Student: The site on this glyoxalase from Pseudomonadota looks awkward. Strands offer greasy and aromatic side chains with acids and arginines set among them, while the neighbouring loops offer mostly small residues and exposed backbone. How does one small nanobody satisfy both? Here are the two chains.
Target sequence: MEQNIRHAANWFEIPVQDLPRAQRFYETLLGHPLRLEQLGAYSLAVFPSDAAGAGGCLLHGGETPAPSTQGTLVYLNAMPSLDTVVARVEAAGGKVSMPRVDLPGDLGCFAHVLDTEGNRIGLHALA
Starting nanobody: QVQLQESGGGLVQAGGSLRLSCAASGNASSLFPMGWYRQAPGKEREFVAAILSADRTAYADSVKGRFTISRDNAKNTVYLQMNSLKPEDTAVYYCASRVNQYWGQGTQVTVSS

Computed backbone of the complex, before any changes:
């Protein structure tokens, strides 16, 4: 068993009020499907990831927190191109709240958006 | 590759208790969310319990108050404590991880009256 910390996060949850609406937003934005699952009173739309990567989901039902622009900001993977993903935001039903910011060196770029649920979400890509 | 191994199943009389374990192995960054499902002969697989995060759990109505899902933070292991067992709890119990992305082979639980 490895004892080294390879990742700062294991799983993330984005709370949503309307799961079908949020699923359409993120699928349109990111260009790939999310997988629907039901765990008791919780409904989830799961972002694709391999076993080595951090995974996460949209979460509805049960004791799910309300969507908010406050709290932790999750940066979703916008590879290969931030500009391509950002260009889809308004058509997908969201808003760009902070346009592209370039990071120094080879660290890439990011933007902030508002999803259809009222969350603020980060987007990051290397180009 | 993630592999899940269930253990702790067996034969128990009604009213008894069992604790199931699900040990994960392989190259994975996270086991969460994890859950337990069960399948009785001739029936569809049904949800039993899930742990979505350290303090967020969900249970099927048929097991609430009798079953408890928990995690050993020092291990890649999730437990299902099953108390006050009934004959209708008889099934093969399956562990799933990363929101049903990975599945174990199952462990038989048989509750006799």
């Amino acid at each position: 068993m490895e004892q080294n910390i390879r990742h700062a996060a294991n799983w993330f949850e984005i709370p949503v009020q309307d799961l079908p609406r949020a699923q359409r937003f993120y699928e349109t934005l990111l260009g790939h499907p999310l997988r629907l699952e039901q765990l008791g009173a919780y409904s989830l739309a799961v972002f694709p990831s391999d076993a080595a990567g951090a995974g996460g989901c949209l979460l509805h039902g049960g004791e799910t927190p309300a969507p908010s622009t406050q709290g932790t900001l999750v940066y979703l993977n916008a590879m290969p191109s931030l500009d391509t993903v950002v260009a889809r935001v308004e058509a997908a039903g969201g808003k760009v709240s902070m346009p592209r910011v370039d990071l120094p060196g080879d660290l890439g770029c990011f933007a902030h958006v508002l999803d259809t649920e009222g969350n603020r979400i980060g987007l990051h890509a290397l180009a | 590759q993630v592999q899940l191994q269930e253990s702790g199943g067996g034969l128990v009389q009604a009213g008894g208790s069992l604790r199931l374990s699900c040990a994960a192995s392989g190259n994975a960054s996270s086991l969460f969310p994890m859950g337990w499902y069960r399948q009785a002969p001739g029936k569809e697989r049904e949800f039993v319990a899930a742990i979505l995060s350290a303090d967020r759990t969900a249970y099927a109505d048929s097991v609430k108050g009798r079953f408890t899902i928990s995690r050993d933070n020092a291990k890649n292991t999730v437990y299902l404590q099953m108390n006050s067992l009934k004959p209708e709890d008889t099934a093969v119990y399956y562990c799933a991880s990363r929101v049903n992305q990975y599945w174990g082979q199952g462990t038989q639980v048989t509750v006799s009256s």

Tutor: By matching each patch separately. In the starting model, the binder's Pro33, Leu52 and Val99 meet the target's Trp11, Tyr42, Leu44 and Val46. The binder's Asn100 hydrogen-bonds to the target's Glu37, and its Arg98 reaches Ser49 and the loop backbone. Residues are numbered straight along each chain. Every structure and every binding outcome we discuss is computed; none has been measured in a laboratory.

Student: Start with L31R in CDR1. The binder's Leu31 has no steady contact with the target. What does arginine do?

Tutor: It is predicted to be neutral, so the running best stays as it is. Arg31 now lies against the target's Asn10, but the binder's Ser29 loses its contact with His7 and its hydrogen bond to the Gly53 backbone. The gains and losses plausibly offset each other.

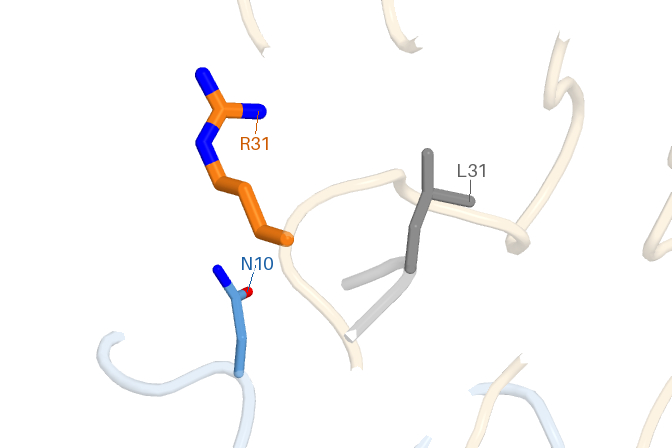
L31R beside the target's Asn10, with the old side chain in gray, the new one in orange and the target in blue. Only one of the repeated predictions is pictured each time, with dashes for its possible hydrogen bonds; the text follows the consensus of the predictions, so the two can differ.

Student: Next is N27D, also in CDR1. The binder's Asn27 only grazes the target's Ala51 and Ala52. Does a negative charge change anything?

Tutor: Hardly: this mutant is predicted to bind about as well as the running best, which is kept. Asp27 does form a salt bridge with the target's Arg6, as opposite charges can, yet Ser29 again loses His7. One exposed ion pair may add little overall.

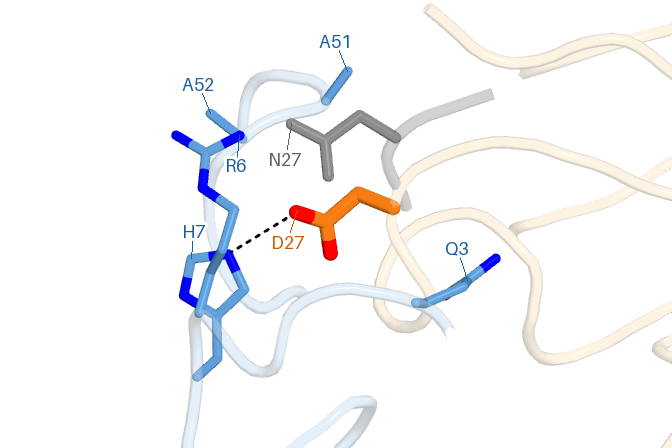
N27D near the target's Arg6, His7, Ala51 and Ala52.

Student: Now CDR3, with R98N. The binder's Arg98 packs against the target's Trp11 and hydrogen-bonds to Ser49 and to the backbone of Asp50, Ala51 and Gly53. Can asparagine stand in?

Tutor: The mutant is expected to be a weaker binder, and the running best is unchanged. Asn98 keeps none of those contacts; only its own backbone hydrogen-bonds, to the target's Arg35. Asparagine is probably too short to reach the loop.

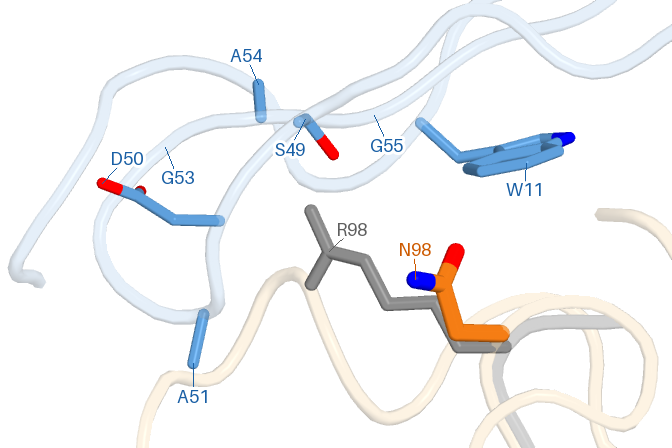
R98N near the target's Trp11, Ser49, Asp50, Ala51 and Gly53.

Student: The next mutant combines S30F, F32H and Y102A. The binder's Ser30 touches Asn10 and hydrogen-bonds to its backbone, while Phe32 brushes Trp11 and Tyr102 brushes Ala51. What happens?

Tutor: Together they are predicted to be strongly deleterious, and the running best stands. The model finds no placement it can trust, so there are no new contacts to read. Three replacements at once also leave the blame unassigned.

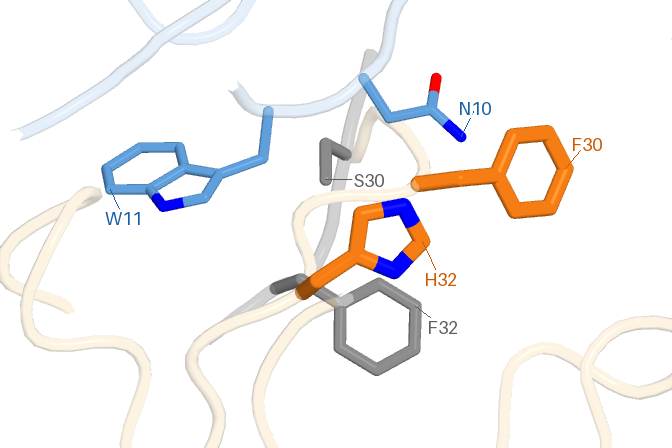
S30F and F32H near the target's Asn10 and Trp11.

Student: Another triple: P33Y, R56N and V99I. On the binder, Pro33 packs on the target's Trp11 and Arg56 on Tyr42. Val99 sits among Trp11, Glu37, Leu44 and Val46, and its backbone bonds to Arg35. Is this one tolerated?

Tutor: No, it is expected to be a far weaker binder, so nothing is carried forward. Again the binding pose is unreliable. Added bulk at 33 and 99 may crowd the strands, but the shortened residue 56 could matter just as much.

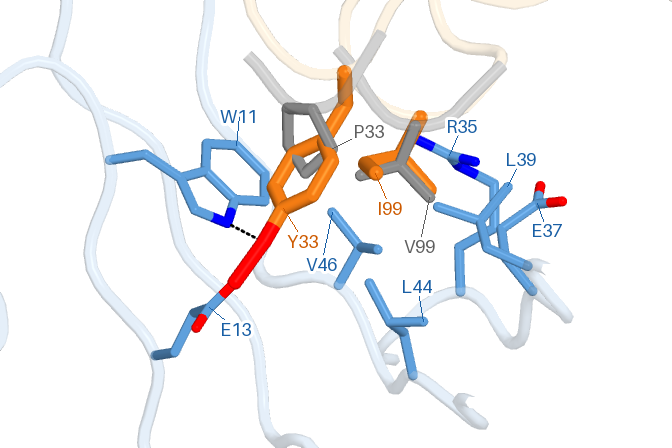
P33Y and V99I near the target's Trp11, Arg35, Glu37, Leu44 and Val46.

Student: What about F32A alone? The binder's Phe32 makes only slight contact with the target's Trp11, and alanine removes the whole ring.

Tutor: This mutant is a better predicted binder and becomes the running best. Ala32 still only skims Trp11; what changes is nearby. The binder's Ser53 now hydrogen-bonds to the target's Glu13, and Tyr102 packs on Ala51. Perhaps losing a bulky ring lets the neighbours settle, though the contacts don't prove it.

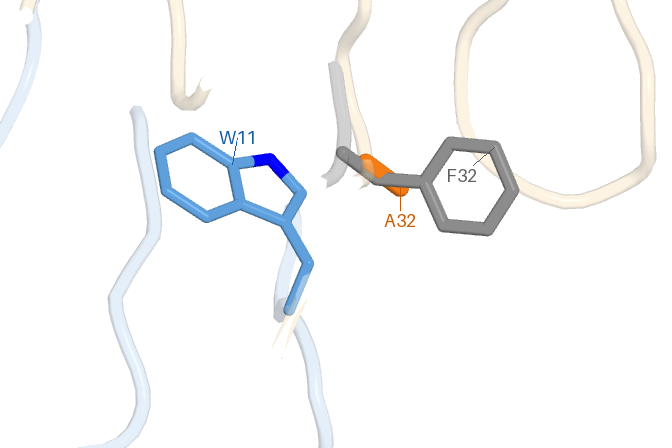
F32A beside the target's Trp11.

Student: On that background, take S30L with N100Y. The binder's Ser30 holds the target's Asn10, and Asn100 hydrogen-bonds to Glu37.

Tutor: The pair is predicted to be deleterious, and the F32A design remains the running best. Leu30 finds no lasting partner, and Tyr100 touches many residues lightly. The binder's Arg98 turns to a salt bridge with Glu37, giving up Ser49 and the backbone of Asp50 and Gly53. With Asn100 gone, Glu37 may simply draw in the nearest positive charge, but the two replacements can't be separated.

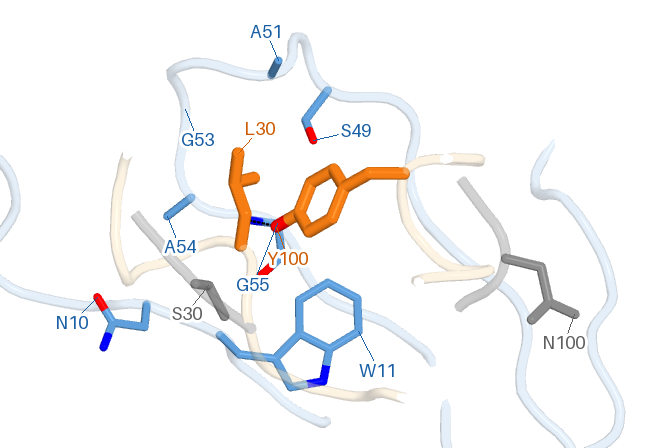
S30L and N100Y near the target's Asn10, Trp11, Ser49, Ala51 and Gly53.

Student: Then L52W in CDR2. The binder's Leu52 packs on the target's Tyr42. Does a larger aromatic suit that spot?

Tutor: Made alone, it gives a poorer predicted binder, and the running best holds. That is surprising, because Trp52 packs on both Leu39 and Tyr42 and hydrogen-bonds to Glu13. The binder's Ser53 loses its own bond to Glu13, but that seems a thin explanation for the result.

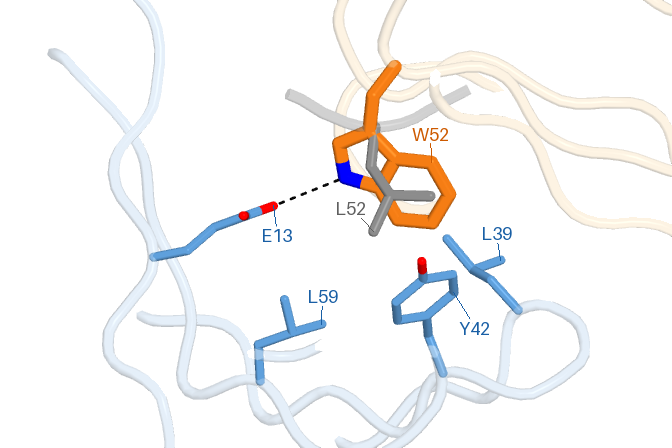
L52W near the target's Glu13, Leu39 and Tyr42.

Student: N27D again, now on the F32A background, where the binder's Asn27 hydrogen-bonds to the target's Arg6. Is it any different here?

Tutor: It is predicted to be neutral once more, so the running best doesn't move. This time Asp27 only skims Ala51 and Ala52, without the salt bridge. Elsewhere on the binder, Ser29 gains Asn10 and Arg56 gains Glu63. The ion pair with Arg6 evidently isn't a dependable feature of the models.

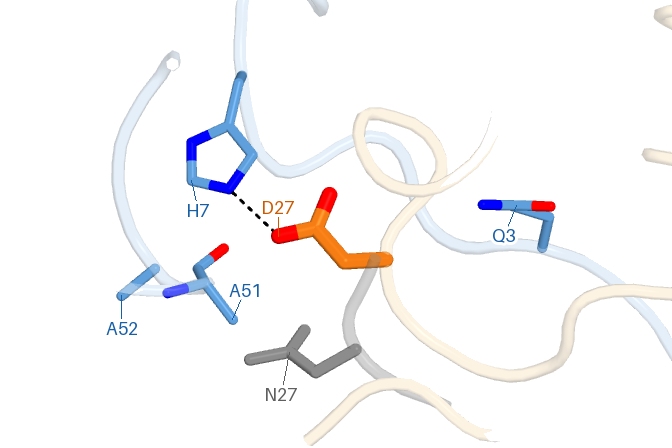
N27D near the target's His7, Ala51 and Ala52.

Student: Position 52 once more, with L52V. Leucine packs on the target's Tyr42, and valine is only slightly smaller.

Tutor: Even so, the mutant is expected to be a far weaker binder, and the running best is retained. No dependable pose emerges. Valine may be too short to cover Tyr42, although so large a drop from so small a trim is hard to explain from contacts alone.

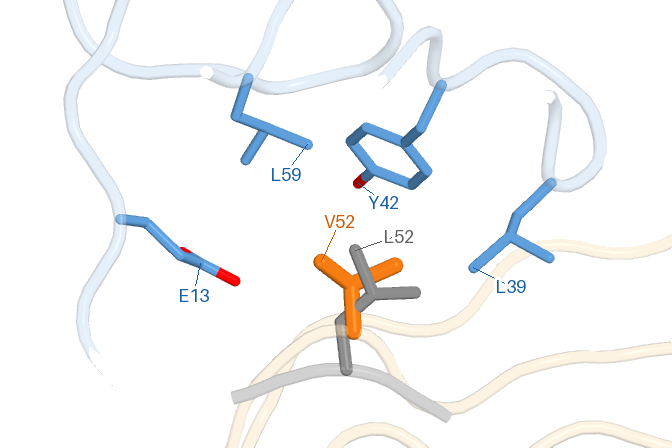
L52V near the target's Glu13, Leu39 and Tyr42.

Student: Now three together: S29T, P33V and L52W. The binder's Ser29 packs on the target's His7 and hydrogen-bonds to the Gly53 backbone, with a backbone-to-backbone bond to Ala51. Pro33 packs on Trp11, and Leu52 on Tyr42.

Tutor: As a set they are predicted to be beneficial, and this mutant becomes the running best. Trp52 again packs on Leu39 and Tyr42 and bonds to Glu13, and the binder's Arg56 also packs on Tyr42. Thr29 has no steady contact here, and Val33 only grazes Trp11 and Leu39. Since L52W does worse alone, it seems to need one or both partners, but we can't tell which.

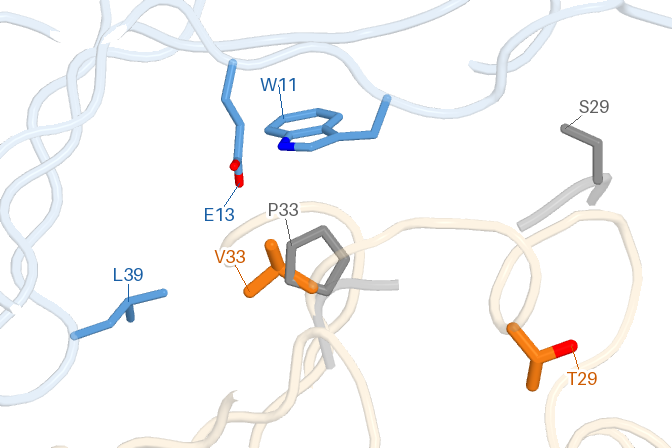
S29T and P33V near the target's Trp11, Glu13 and Leu39.

Student: Next, L31A with A50L. The binder's Leu31 has no firm contact, while Ala50 packs on the target's Leu39. Would more grease at 50 help?

Tutor: The double replacement is predicted to be strongly deleterious, and the running best stays. The model loses its grip on the pose. Leucine may be too big where alanine already sits close to Leu39, but L31A came along, so that is only a suspicion.

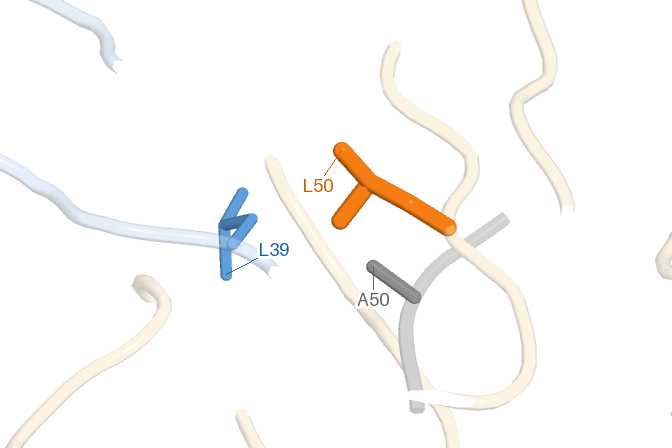
A50L beside the target's Leu39.

Student: And L31E, R56F and Y59K? Leu31 is still idle. The binder's Arg56 now forms a salt bridge with the target's Glu13 and packs on Tyr42, and Tyr59 brushes Gly40.

Tutor: This is a far poorer predicted binder, so none of it is kept. No credible interface is left to inspect. Phenylalanine could still stack on Tyr42, but it has no charge to offer Glu13, which may be part of the cost.

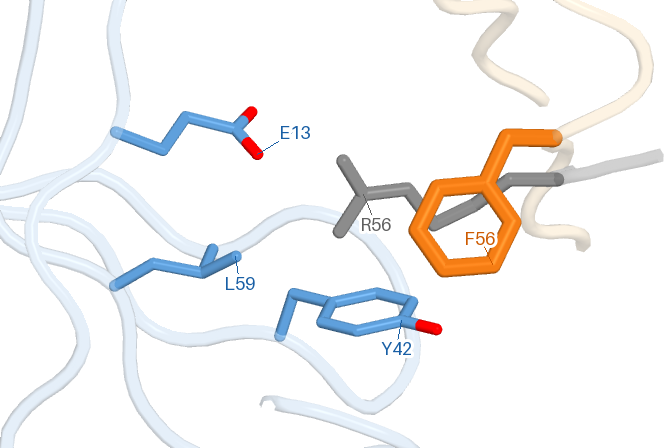
R56F near the target's Glu13 and Tyr42.

Student: N27D returns on the newer background, where the binder's Asn27 barely meets the target's Ala51. Same question as before.

Tutor: And much the same answer: no real change is predicted, and the running best is kept. Asp27 regains the salt bridge with Arg6, while the binder's Arg98 drops its bond to the Ala51 backbone. One contact may be paying for the other.

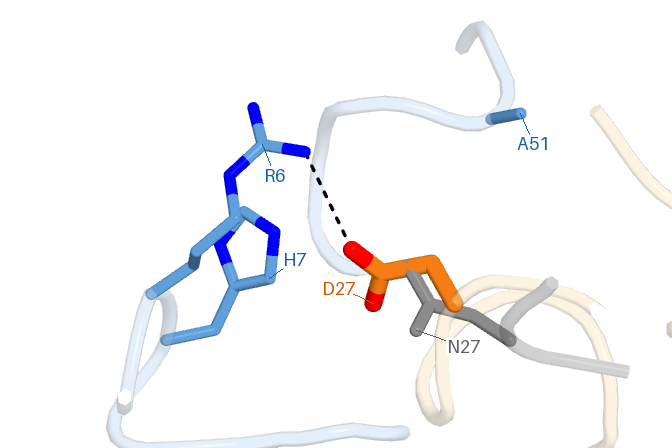
N27D near the target's Arg6, His7 and Ala51.

Student: Consider L31S, R56Q and N100E. Leu31 has no steady partner, Arg56 pairs with the target's Glu13 and packs on Tyr42, and Asn100 hydrogen-bonds to Glu37.

Tutor: The mutant is expected to be a far weaker binder, leaving the running best in place. Its pose can't be trusted. Glu100 would put a negative charge near the target's Glu37, a likely repulsion, but R56Q also removes a charge that pairs with Glu13.

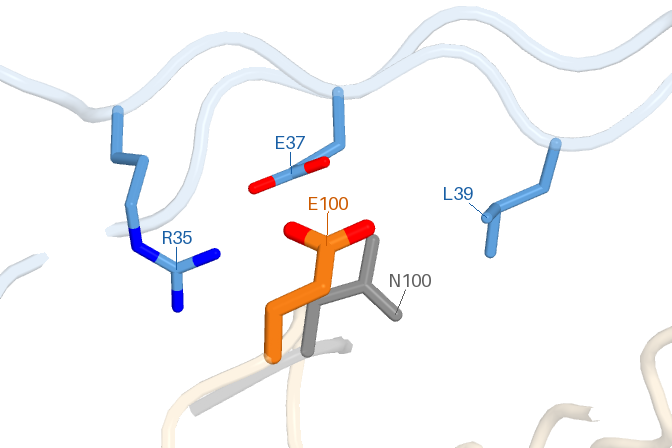
N100E near the target's Arg35, Glu37 and Leu39.

Student: Back to CDR3 for R98Y with Y102L. The binder's Arg98 packs on the target's Trp11 and bonds to Ser49 and the loop backbone. Tyr102 packs on Ala51 and bonds to its backbone.

Tutor: The pair is predicted to be deleterious, and the running best is untouched. Tyr98 packs on Leu39, with only its backbone bonding to Arg35, and Leu102 finds nothing steady. The binder's Val99 also loses Glu37, Leu44 and Val46. Both replacements give up polar reach toward the loop, which probably hurts.

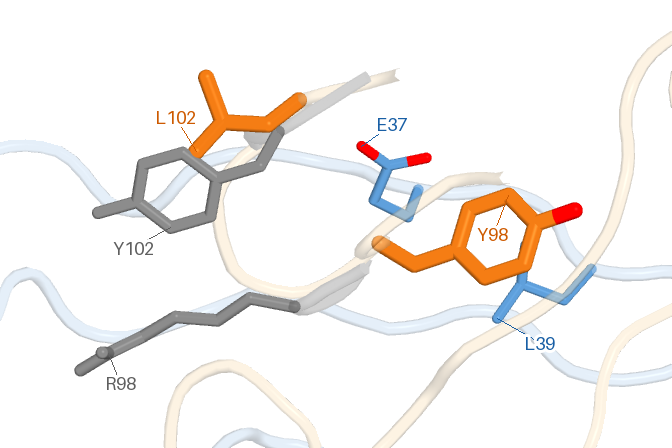
R98Y and Y102L near the target's Glu37 and Leu39.

Student: What if N27D comes with R98K? Asn27 barely meets the target's Ala51, and Arg98 has the contacts you just described. Lysine keeps the positive charge.

Tutor: Together they make a better predicted binder, the new running best. Lys98 still bonds to Ser49 and to the backbone of Asp50 and Gly53, while Asp27 pairs with Arg6 and packs on Ala52. On the binder, Thr29 now bonds to the Gly53 backbone and Ser30 to that of Ala51. N27D alone is neutral on this same background, so the gain points to R98K or to the pairing.

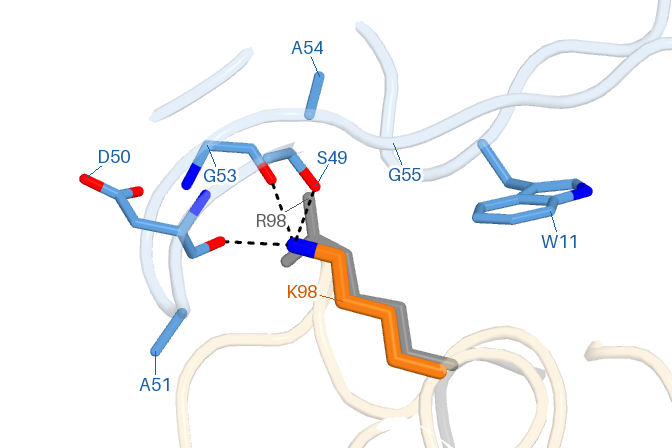
R98K near the target's Trp11, Ser49, Asp50, Ala51 and Gly53.

Student: Now T29D. The binder's Thr29 packs on the target's His7, Asn10, Gly53 and Ala54, and bonds to the backbone of Ala51 and Gly53.

Tutor: Aspartate is expected to make a weaker binder, so threonine stays in the running best. Asp29 merely grazes Asn4, and the binder's Asp27 no longer packs on Ala52. The lost loop contacts are the likeliest cause.

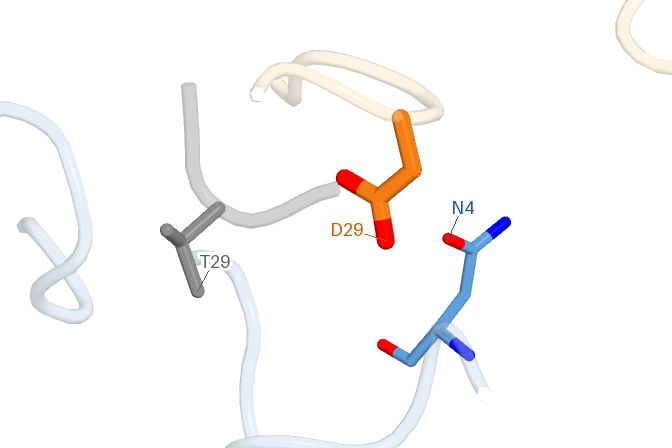
T29D near the target's Asn4.

Student: And T29I, which keeps threonine's branched shape but loses its hydroxyl?

Tutor: That too is predicted to be deleterious, and the running best stands. Ile29 still packs on His7, Asn10, Gly53 and Ala54, but both hydrogen bonds to the loop backbone are gone. Shape alone apparently isn't enough; the hydroxyl seems to matter.

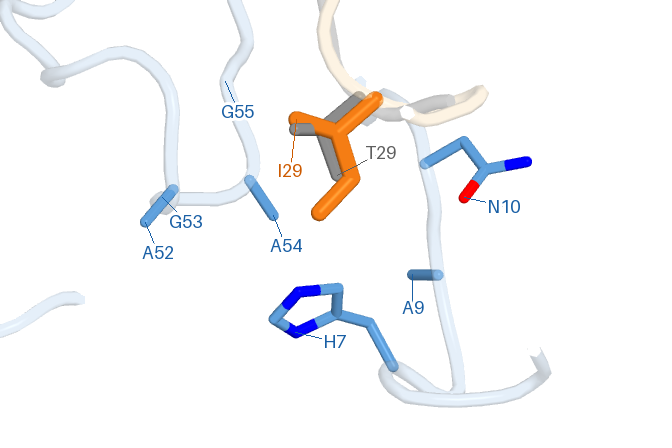
T29I near the target's His7, Asn10, Gly53 and Ala54.

Student: So which design comes out on top?

Tutor: The one carrying N27D, S29T, F32A, P33V, L52W and R98K. It is predicted to bind far better than the starting design, though confidence in its modelled interface is only moderate.
Final nanobody: QVQLQESGGGLVQAGGSLRLSCAASGDATSLAVMGWYRQAPGKEREFVAAIWSADRTAYADSVKGRFTISRDNAKNTVYLQMNSLKPEDTAVYYCASKVNQYWGQGTQVTVSS

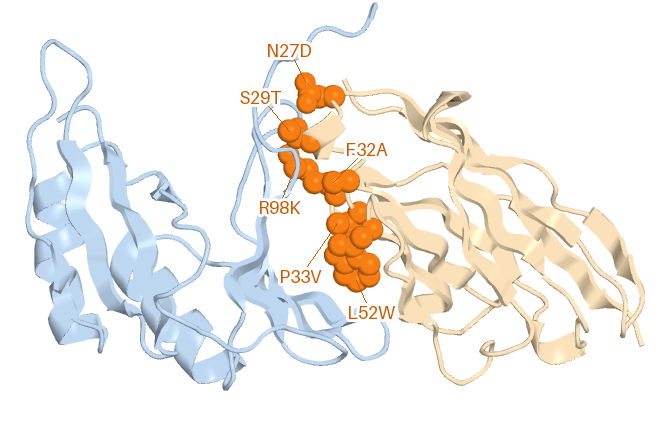
The whole final complex, with the target in pale blue, the binder in pale orange and the side chains that differ from the start as orange spheres.

Student: What, then, does this target want from a binder?

Tutor: For the loops, the predictions favor polar side chains that reach exposed backbone: threonine at 29, and a long, positively charged residue at 98. Lysine appears in the best design, while asparagine falls short. Tyr102 also bonds to the loop, and is best left alone.

For the strands, they favor Val99 against Trp11, Leu44 and Val46, and Asn100 facing Glu37. Tryptophan at 52 can cover Leu39 and Tyr42, but only in the right company, and valine there fares badly. Keep Ala50 small and Arg56 positive, near Glu13; every mutant that changes either one does far worse, though always alongside other replacements.

At 32, alanine beats phenylalanine. Position 27 tolerates aspartate, and 31 accepts arginine without benefit. Avoid greasy residues where the loop backbone needs a polar partner, and be wary of a negative charge facing Glu37. Above all, don't judge a replacement by its contacts alone: Trp52 makes nearly the same ones in a mutant that loses and in one that wins.